# Side-chain choices in a minibinder for an Amycolatopsis DUF1795 protein

The starting design is a 92-residue minibinder set against a DUF1795 domain-containing protein from Amycolatopsis. Every structure and outcome here is computed, with no laboratory measurement behind it.

Target sequence: MVATIPVPIEFSLPEGWRSVPPDAVNAEEVAFVALRPPSLKGFTPNITITGELQDRGVPLSQLADEALERLRRGAPDAQLGRRNEVGSADNPGLTQAVRMSLLLDDKPEQLVQLQVFLGMRDTRDESRYAVLQIVLSALAEQFSQVVGDFQNFLSTIRPEGAR

Starting binder: KLFQYMFSNEDPKVRKVIEKIEKNPDDDGKSGRYRSNPSPEEHLDDYEDVFKDDPAVRKLIKKYRKLLKKAKKDGGDEDEVFEKFRKELRKQ

The two are predicted to dock like this:
């Protein structure tokens, strides 16, 4: 069963990024997965997208806090870095960086996530409001090489059929 | 699950996918726009890339490409056809 986003979007992947079916990589709960080879120390940079319907009054900071808490259940040392709120009341956005340790081949490594939360209305049905969670994950030593790709990727995201 | 999504090669399923895409660097990102809810045919393309070394799955994908073409031509339910594909794939 493939996860879906309740407000359909279009986007383009940057050069070098490749989509894969989420269930082929044990990620059945996300709607989209892209990977950026090659791996480093057994880890491959990746982008995921999820989306859920939300009440219009829910602050993105609340959803971001909940996402951090979920990470801390698996990585208790997860630390919030910079968080920025952007956009407008009708089209809010929030970004946050999170750093955490993980063991790769029994060696500790630093993983960084750049998490983006975007609120959007369904232009076809104003009663529907969704928040997308778009996450870049990379080892700390990979992050500077891929963050520009991620920013370009974010700039391509549009509601499906929009101009 | 401890992390929402960790795509590391310690997971054998993830490793298999990573190895396949590293051996076949395909620069299709230049040619296409993606959708959050891709068409059934676009989904089959992704599955074919992952499972191209499995003759039974390749045969299954070929079967369902034909069924999707027919459903699209006849105005049938393409999503239903794709879900049948996924159910048969899980039995593999």
């Amino acid at each position: 069963m493939v996860a879906t986003i309740p407000v359909p979007i279009e986007f383009s992947l940057p050069e070098g990024w490749r989509s894969v079916p989420p269930d082929a990589v044990n990620a059945e709960e996300v709607a989209f997965v892209a990977l950026r080879p090659p791996s480093l120390k057994g880890f491959t940079p990746n982008i995921t997208i999820t989306g859920e319907l939300q009440d219009r009054g829910v602050p993105l900071s609340q959803l971001a806090d909940e996402a951090l808490e979920r990470l801390r259940r698996g990585a208790p040392d997860a630390q919030l870095g910079r968080r920025n709120e952007v956009g407008s009341a009708d089209n809010p956005g929030l970004t946050q960086a999170v750093r955490m340790s993980l063991l790769l081949d029994d060696k500790p490594e630093q993983l960084v996530q750049l998490q983006v939360f975007l609120g959007m209305r369904d232009t076809r049905d104003e009663s529907r409001y969704a928040v997308l969670q778009i996450v870049l994950s990379a080892l700390a030593e990979q992050f500077s090489q891929v963050v520009g790709d991620f920013q370009n990727f974010l700039s391509t995201i549009r509601p499906e059929g929009a101009r | 699950k401890l992390f929402q999504y960790m795509f590391s090669n310690e997971d054998p399923k993830v490793r298999k996918v990573i190895e396949k895409i590293e051996k076949n660097p395909d620069d299709d990102g230049k040619s296409g726009r993606y959708r959050s809810n891709p068409s059934p045919e676009e989904h089959l393309d992704d599955y074919e890339d992952v499972f191209k070394d499995d003759p039974a799955v390749r045969k299954l994908i070929k079967k369902y490409r034909k069924l999707l073409k027919k459903a699209k031509k006849d105005g049938g339910d393409e999503d239903e056809v794709f879900e049948k594909f996924r159910k048969e794939l899980r039995k593999q």

The binder's first helix lies across target V20, V25 and L35. The following loop pairs with the backbone of target I9 and F11, and the second helix sits beside target P21. Each candidate makes one binder mutation in the baseline, the best design so far.

## V50T

Problem: State how V50T alters the predicted interaction with the target.

Solution: It is essentially unaltered. In helix 2, valine only grazes target P21. The similarly sized threonine rests against that proline, while binder D46 loses contact with it. The baseline stays.

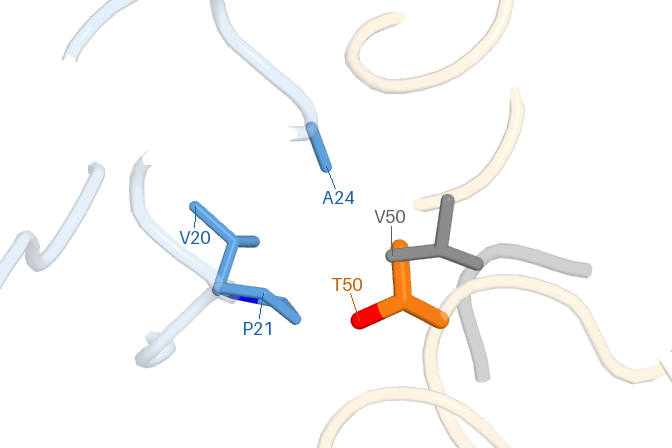
V50T near target V20, P21 and A24, with the old side chain gray, the new one orange and target residues blue. Each close-up shows one of several predicted models, with close polar atoms joined by dashes; the text counts only contacts that most of the models share.

## F7H

Problem: Evaluate F7H: better predicted binder, worse, or equivalent?

Solution: Equivalent, so F7 stays. This loop phenylalanine touches target V25, A27, V33, N46 and T48. Histidine touches target V25, L35 and N46 and hydrogen-bonds to N46, which may offset the lost packing.

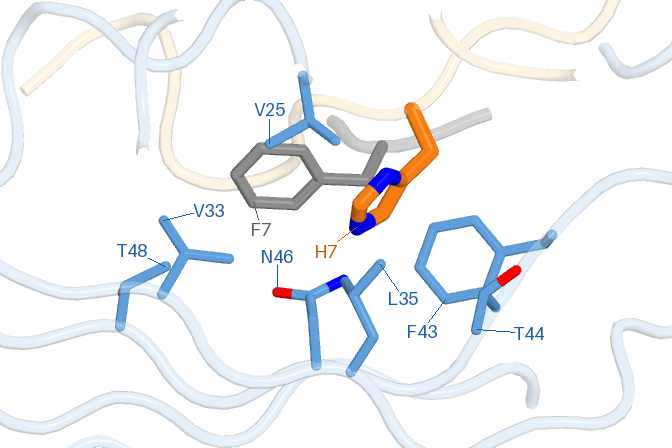
F7H among target V25, V33, L35, N46 and T48.

## V50Q

Problem: Does V50Q weaken the predicted interaction?

Solution: Yes, it weakens it, and V50 stays. Valine sits at the edge of target P21, but the glutamine candidate cannot be placed reliably, so contacts offer no explanation.

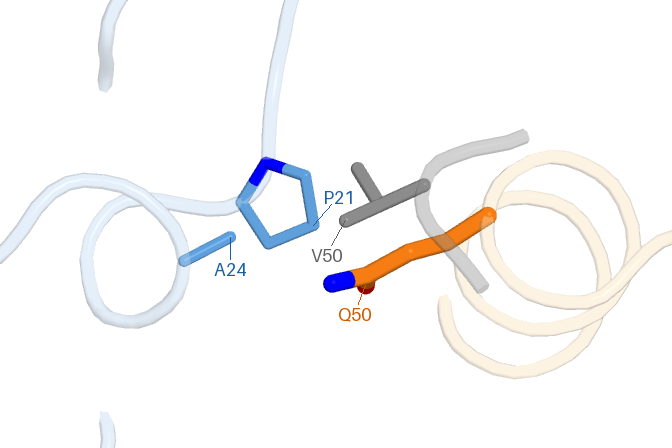
V50Q laid onto the baseline's pose, near target P21 and A24.

## D27E

Problem: State how D27E alters the modelled interaction.

Solution: It leaves it about the same, and D27 remains. Neither acidic side chain makes lasting contact with the target from this loop, so the extra length probably matters little.

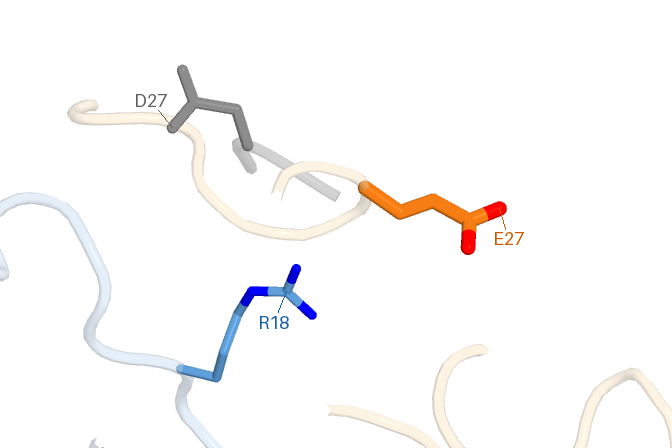
D27E near target R18, with the old binder laid onto the new pose.

## V17T

Problem: Evaluate V17T: is binding expected to be better, worse, or equivalent?

Solution: Equivalent, and the baseline holds. In helix 1, valine lies against target V20, A24 and V25. Threonine keeps the last two and hydrogen-bonds to the backbone of A24, while binder I21 picks up target V20, apparently an even trade.

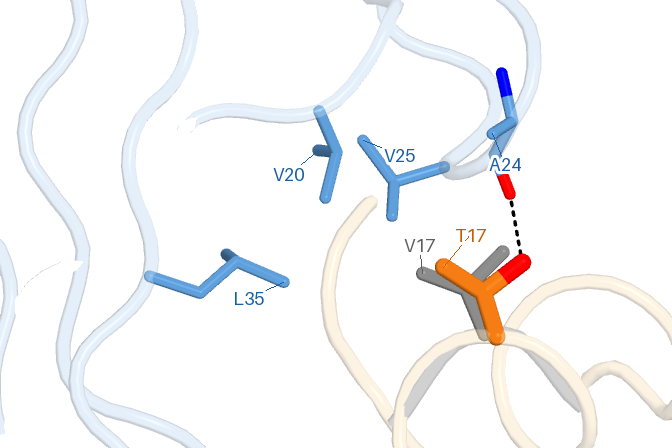
V17T beside target V20, A24, V25 and L35.

## Y34R

Problem: Does Y34R weaken the computed interaction?

Solution: No, it is essentially unaffected, and Y34 stays. Arginine preserves this loop position's backbone hydrogen bond to target F11 and its packing against target F11 and L13. It exchanges tyrosine's packing against target S19 and F32 for a hydrogen bond to S19.

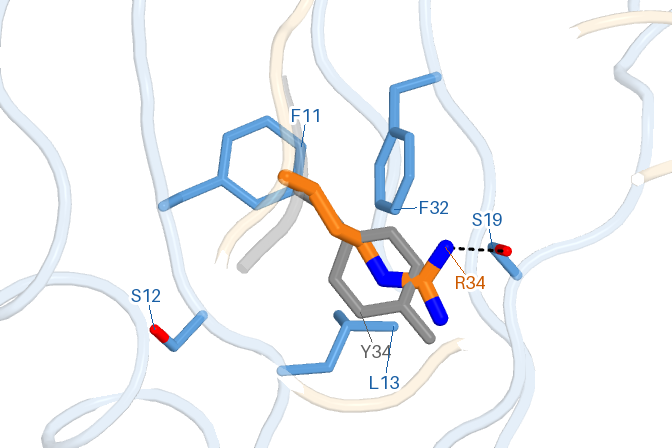
Y34R among target F11, L13, S19 and F32.

## I21L

Problem: State how I21L alters predicted binding.

Solution: It barely changes, so I21 remains. From helix 1, isoleucine meets target R18, L35 and P37. Leucine, similarly hydrophobic, keeps the first two, which seems sufficient.

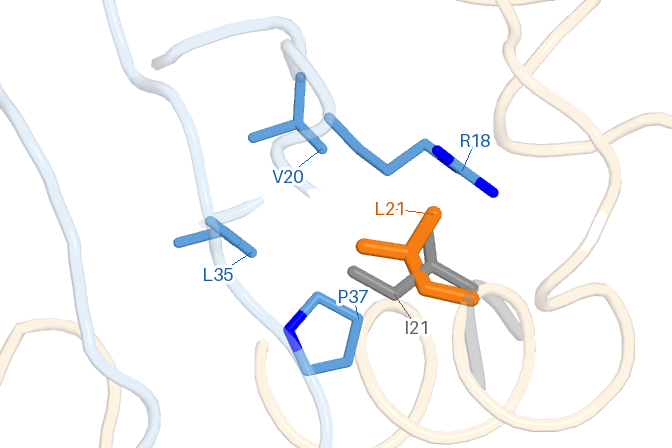
I21L beside target R18, V20, L35 and P37.

## K1A

Problem: Evaluate K1A: better, worse, or equivalent in the prediction?

Solution: Equivalent, and the mutation is not kept. The terminal lysine only brushes target N26, so there is probably little to lose when alanine makes no steady contact.

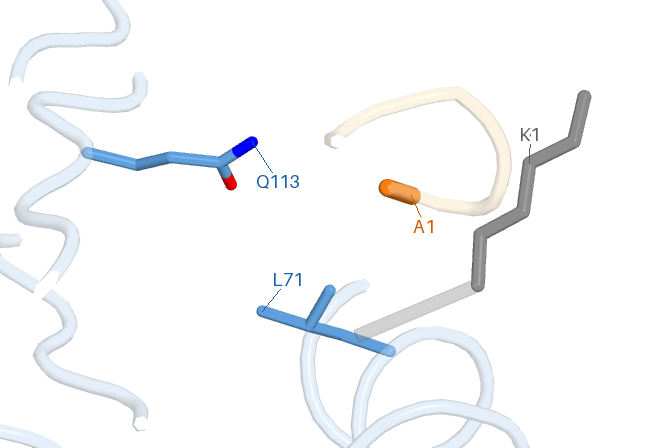
K1A with target L71 and Q113, the old binder laid onto the new pose.

## E22W

Problem: Is E22W expected to weaken the interaction?

Solution: Yes, and E22 stays. This helix 1 glutamate lies against target P37 and P38 and hydrogen-bonds to target S39. Bulky tryptophan may suit that polar contact poorly, but its pose is too uncertain to tell.

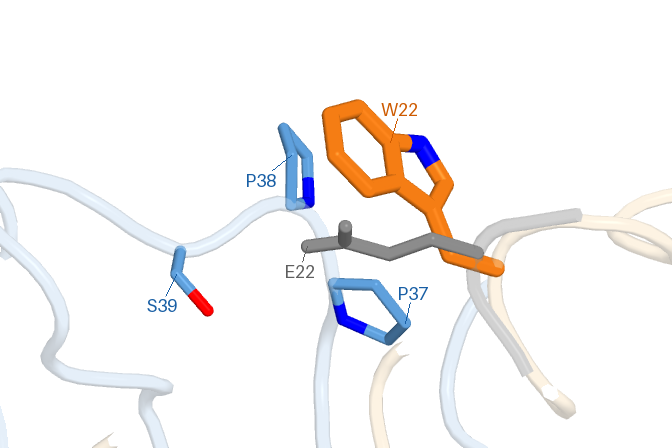
E22W near target P37, P38 and S39.

## Y34F

Problem: State how Y34F alters the computed interaction.

Solution: It is much the same, and the baseline stands. Phenylalanine retains the backbone bond to target F11 and the packing against target F11, L13, S19 and F32. Together with Y34R, this suggests that backbone pairing and some nonpolar surface suffice here.

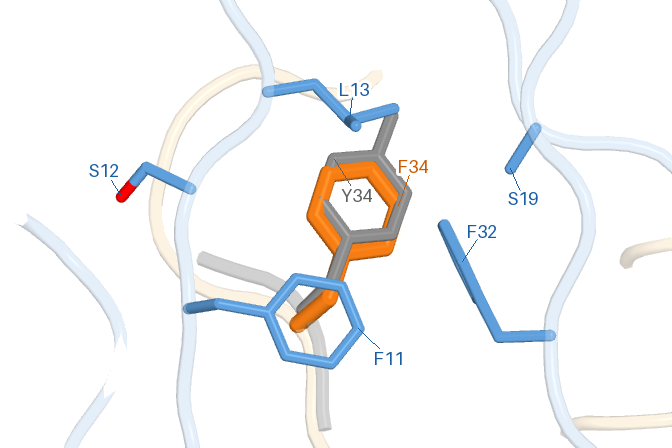
Y34F among target F11, L13, S19 and F32.

## D46H

Problem: Evaluate D46H: better predicted binder, worse, or equivalent?

Solution: Far better, and this candidate becomes the baseline. In helix 2, aspartate touches only target P21. Histidine lies along target S19, V20 and P21, hydrogen-bonding to the backbone of the first two and the side chain of S19. A ring that can both pack and hydrogen-bond probably suits this stretch. The gain comes even though binder E22 loses its contacts with target P38 and the S39 side chain.

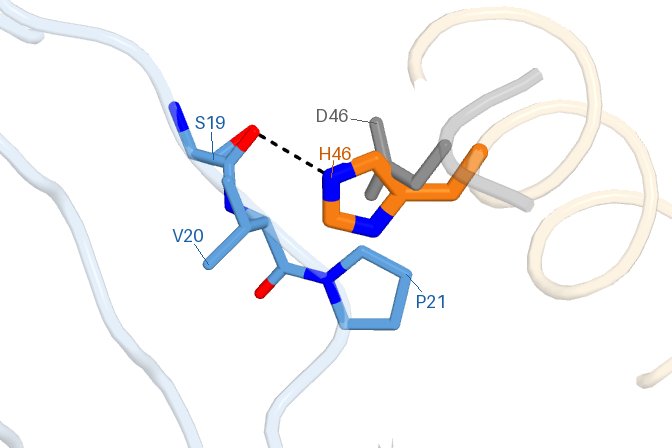
D46H beside target S19, V20 and P21.

## H43F

Problem: Does H43F weaken the modelled interaction?

Solution: Yes, greatly, so H43 stays. This helix 2 histidine hardly reaches target V2, whereas phenylalanine presses against target P21 and D23. Binder D49 loses its backbone bond to target R18, and binder V50 leaves target V20. Those losses, or a nonpolar ring crowding a carboxylate, may account for the drop.

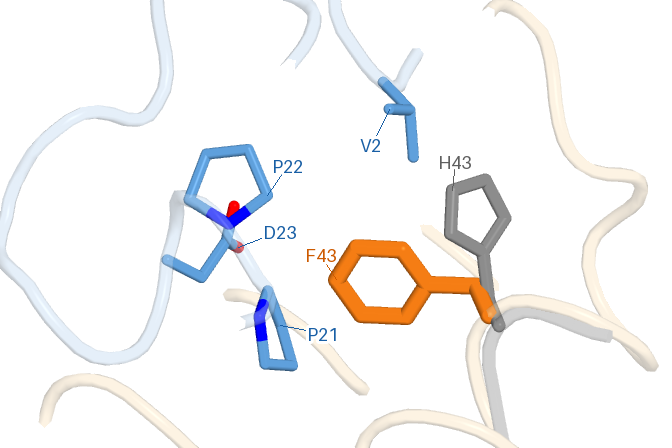
H43F near target V2, P21, P22 and D23.

## S36V

Problem: State how S36V alters the predicted interaction.

Solution: It is enhanced, and S36V joins D46H in the baseline. The loop serine touches target I5 and I9 and hydrogen-bonds to the I9 backbone. Valine gives up that bonding but keeps the packing and adds target F11, suggesting that this hydrophobic patch prefers a nonpolar partner. Binder H43 also gains a hydrogen bond to target D23.

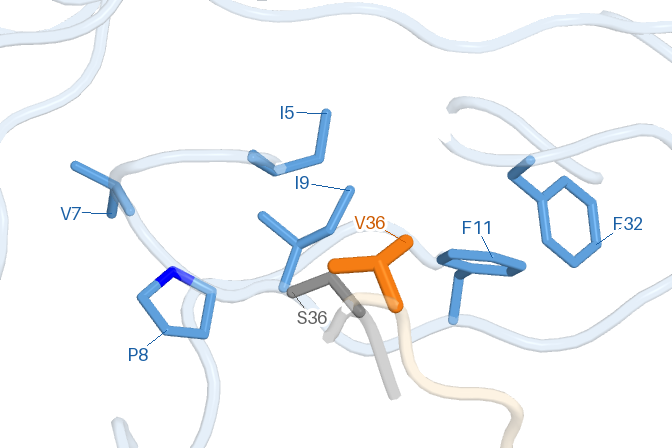
S36V among target I5, I9, F11 and F32.

## N24V

Problem: Evaluate N24V: is computed binding better, worse, or equivalent?

Solution: Worse, so N24 remains. Both residues bond to target R18 through their backbone, so the contacts do not explain the result. Branched valine may fit this loop's shape less easily than asparagine.

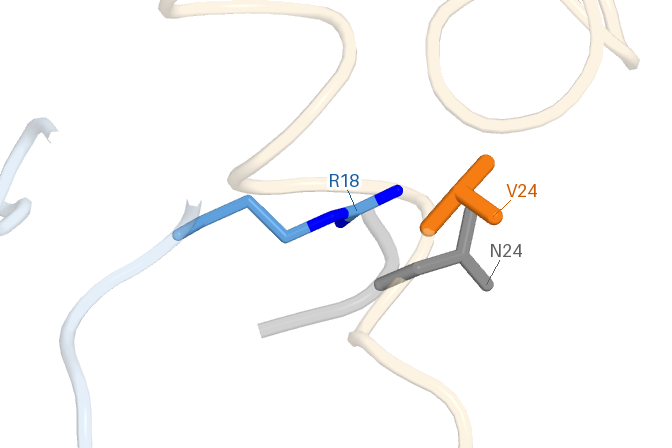
N24V beside target R18.

## H43R

Problem: Does H43R weaken the predicted interaction?

Solution: Yes, it does, and the baseline holds. Arginine replaces histidine's hydrogen bond to target D23 with a salt bridge and leans on target V2, contacts that look favorable. Since phenylalanine also fares poorly, the position may favor a compact polar side chain.

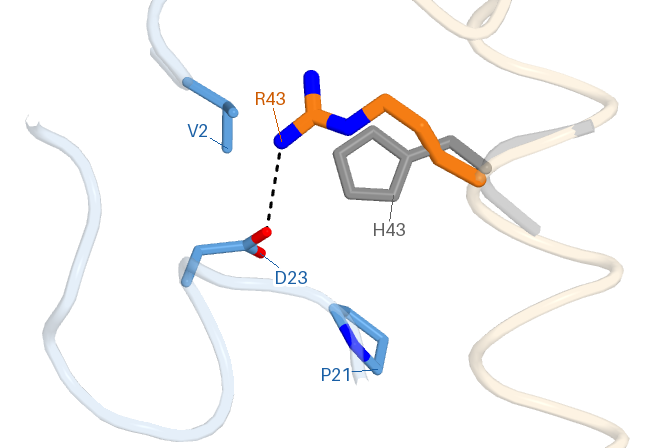
H43R near target V2, P21 and D23.

## E10K

Problem: State how E10K alters modelled binding.

Solution: It is about the same, and binder E10 stays. This loop glutamate hydrogen-bonds to the backbone of target D105 but sits near its negative charge. Lysine makes no steady contact, so losing the bond and relieving the repulsion may cancel.

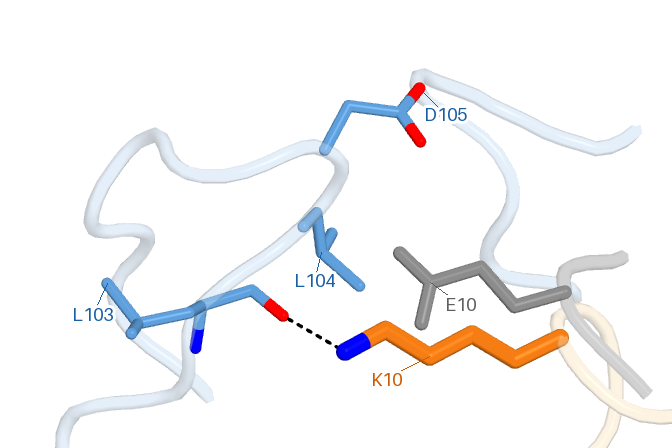
E10K near target L103, L104 and D105.

## V36T

Problem: Evaluate V36T: better predicted binder, worse, or equivalent?

Solution: Far worse, so V36 stays. Threonine restores serine's hydrogen bonding to the target I9 backbone but loses valine's contact with target F11. Binder H43 also loses its bond to target D23. Because threonine and valine are close in shape, the hydroxyl is the likely liability.

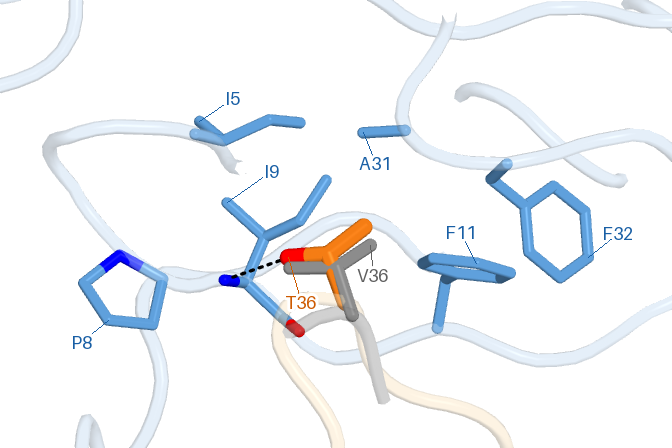
V36T among target I5, I9, F11 and F32.

## F3S

Problem: Does F3S weaken the computed interaction?

Solution: No, it is essentially unaffected, and F3 remains. Near the binder's N-terminus, phenylalanine rests on target L71, while serine finds no stable partner. That contact appears dispensable.

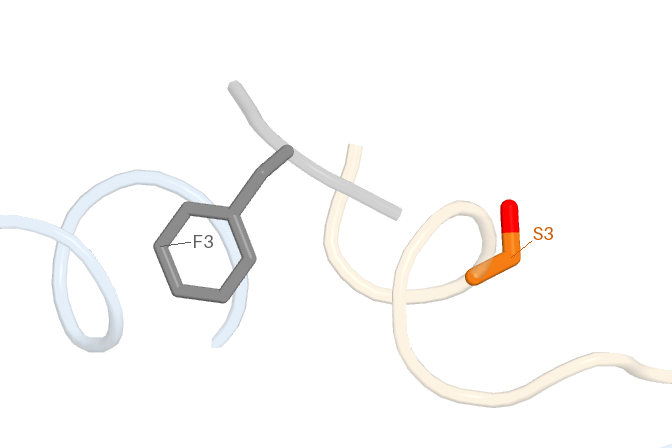
F3S, with the old binder laid onto the new pose and no target residue close enough to draw.

## What this target wants from a binder

The best design carries D46H and S36V and is predicted to bind far better than the start, with a confidently modelled interface.

Final binder: KLFQYMFSNEDPKVRKVIEKIEKNPDDDGKSGRYRVNPSPEEHLDHYEDVFKDDPAVRKLIKKYRKLLKKAKKDGGDEDEVFEKFRKELRKQ

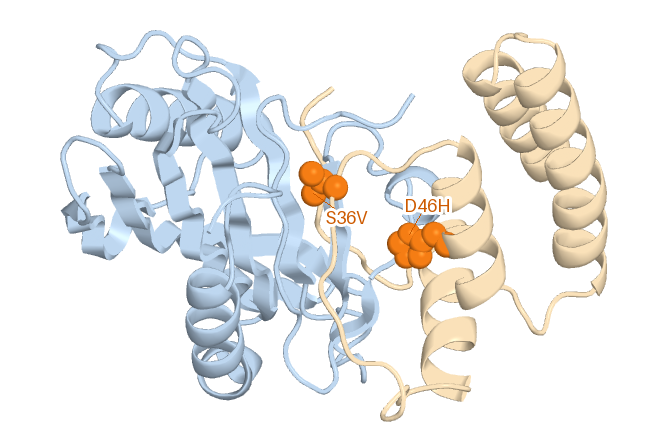
The final complex, with the target pale blue, the binder pale orange and the side chains changed by S36V and D46H as orange spheres.

The predictions favor histidine at binder position 46, packing and hydrogen-bonding along target S19 to P21, and nonpolar valine at 36, against target I5, I9 and F11. They also favor keeping compact, polar H43 opposite target D23.

Binder F7, V17, I21 and Y34 supply further packing, and each tolerates the replacements tried, which retain part or all of it. Binder positions 1, 3, 10 and 27 are indifferent to the mutations tested.

The predictions disfavor a hydroxyl at binder position 36, phenylalanine or arginine at 43, tryptophan at 22, valine at 24 and glutamine at 50. An added hydrogen bond or salt bridge does not by itself ensure stronger predicted binding.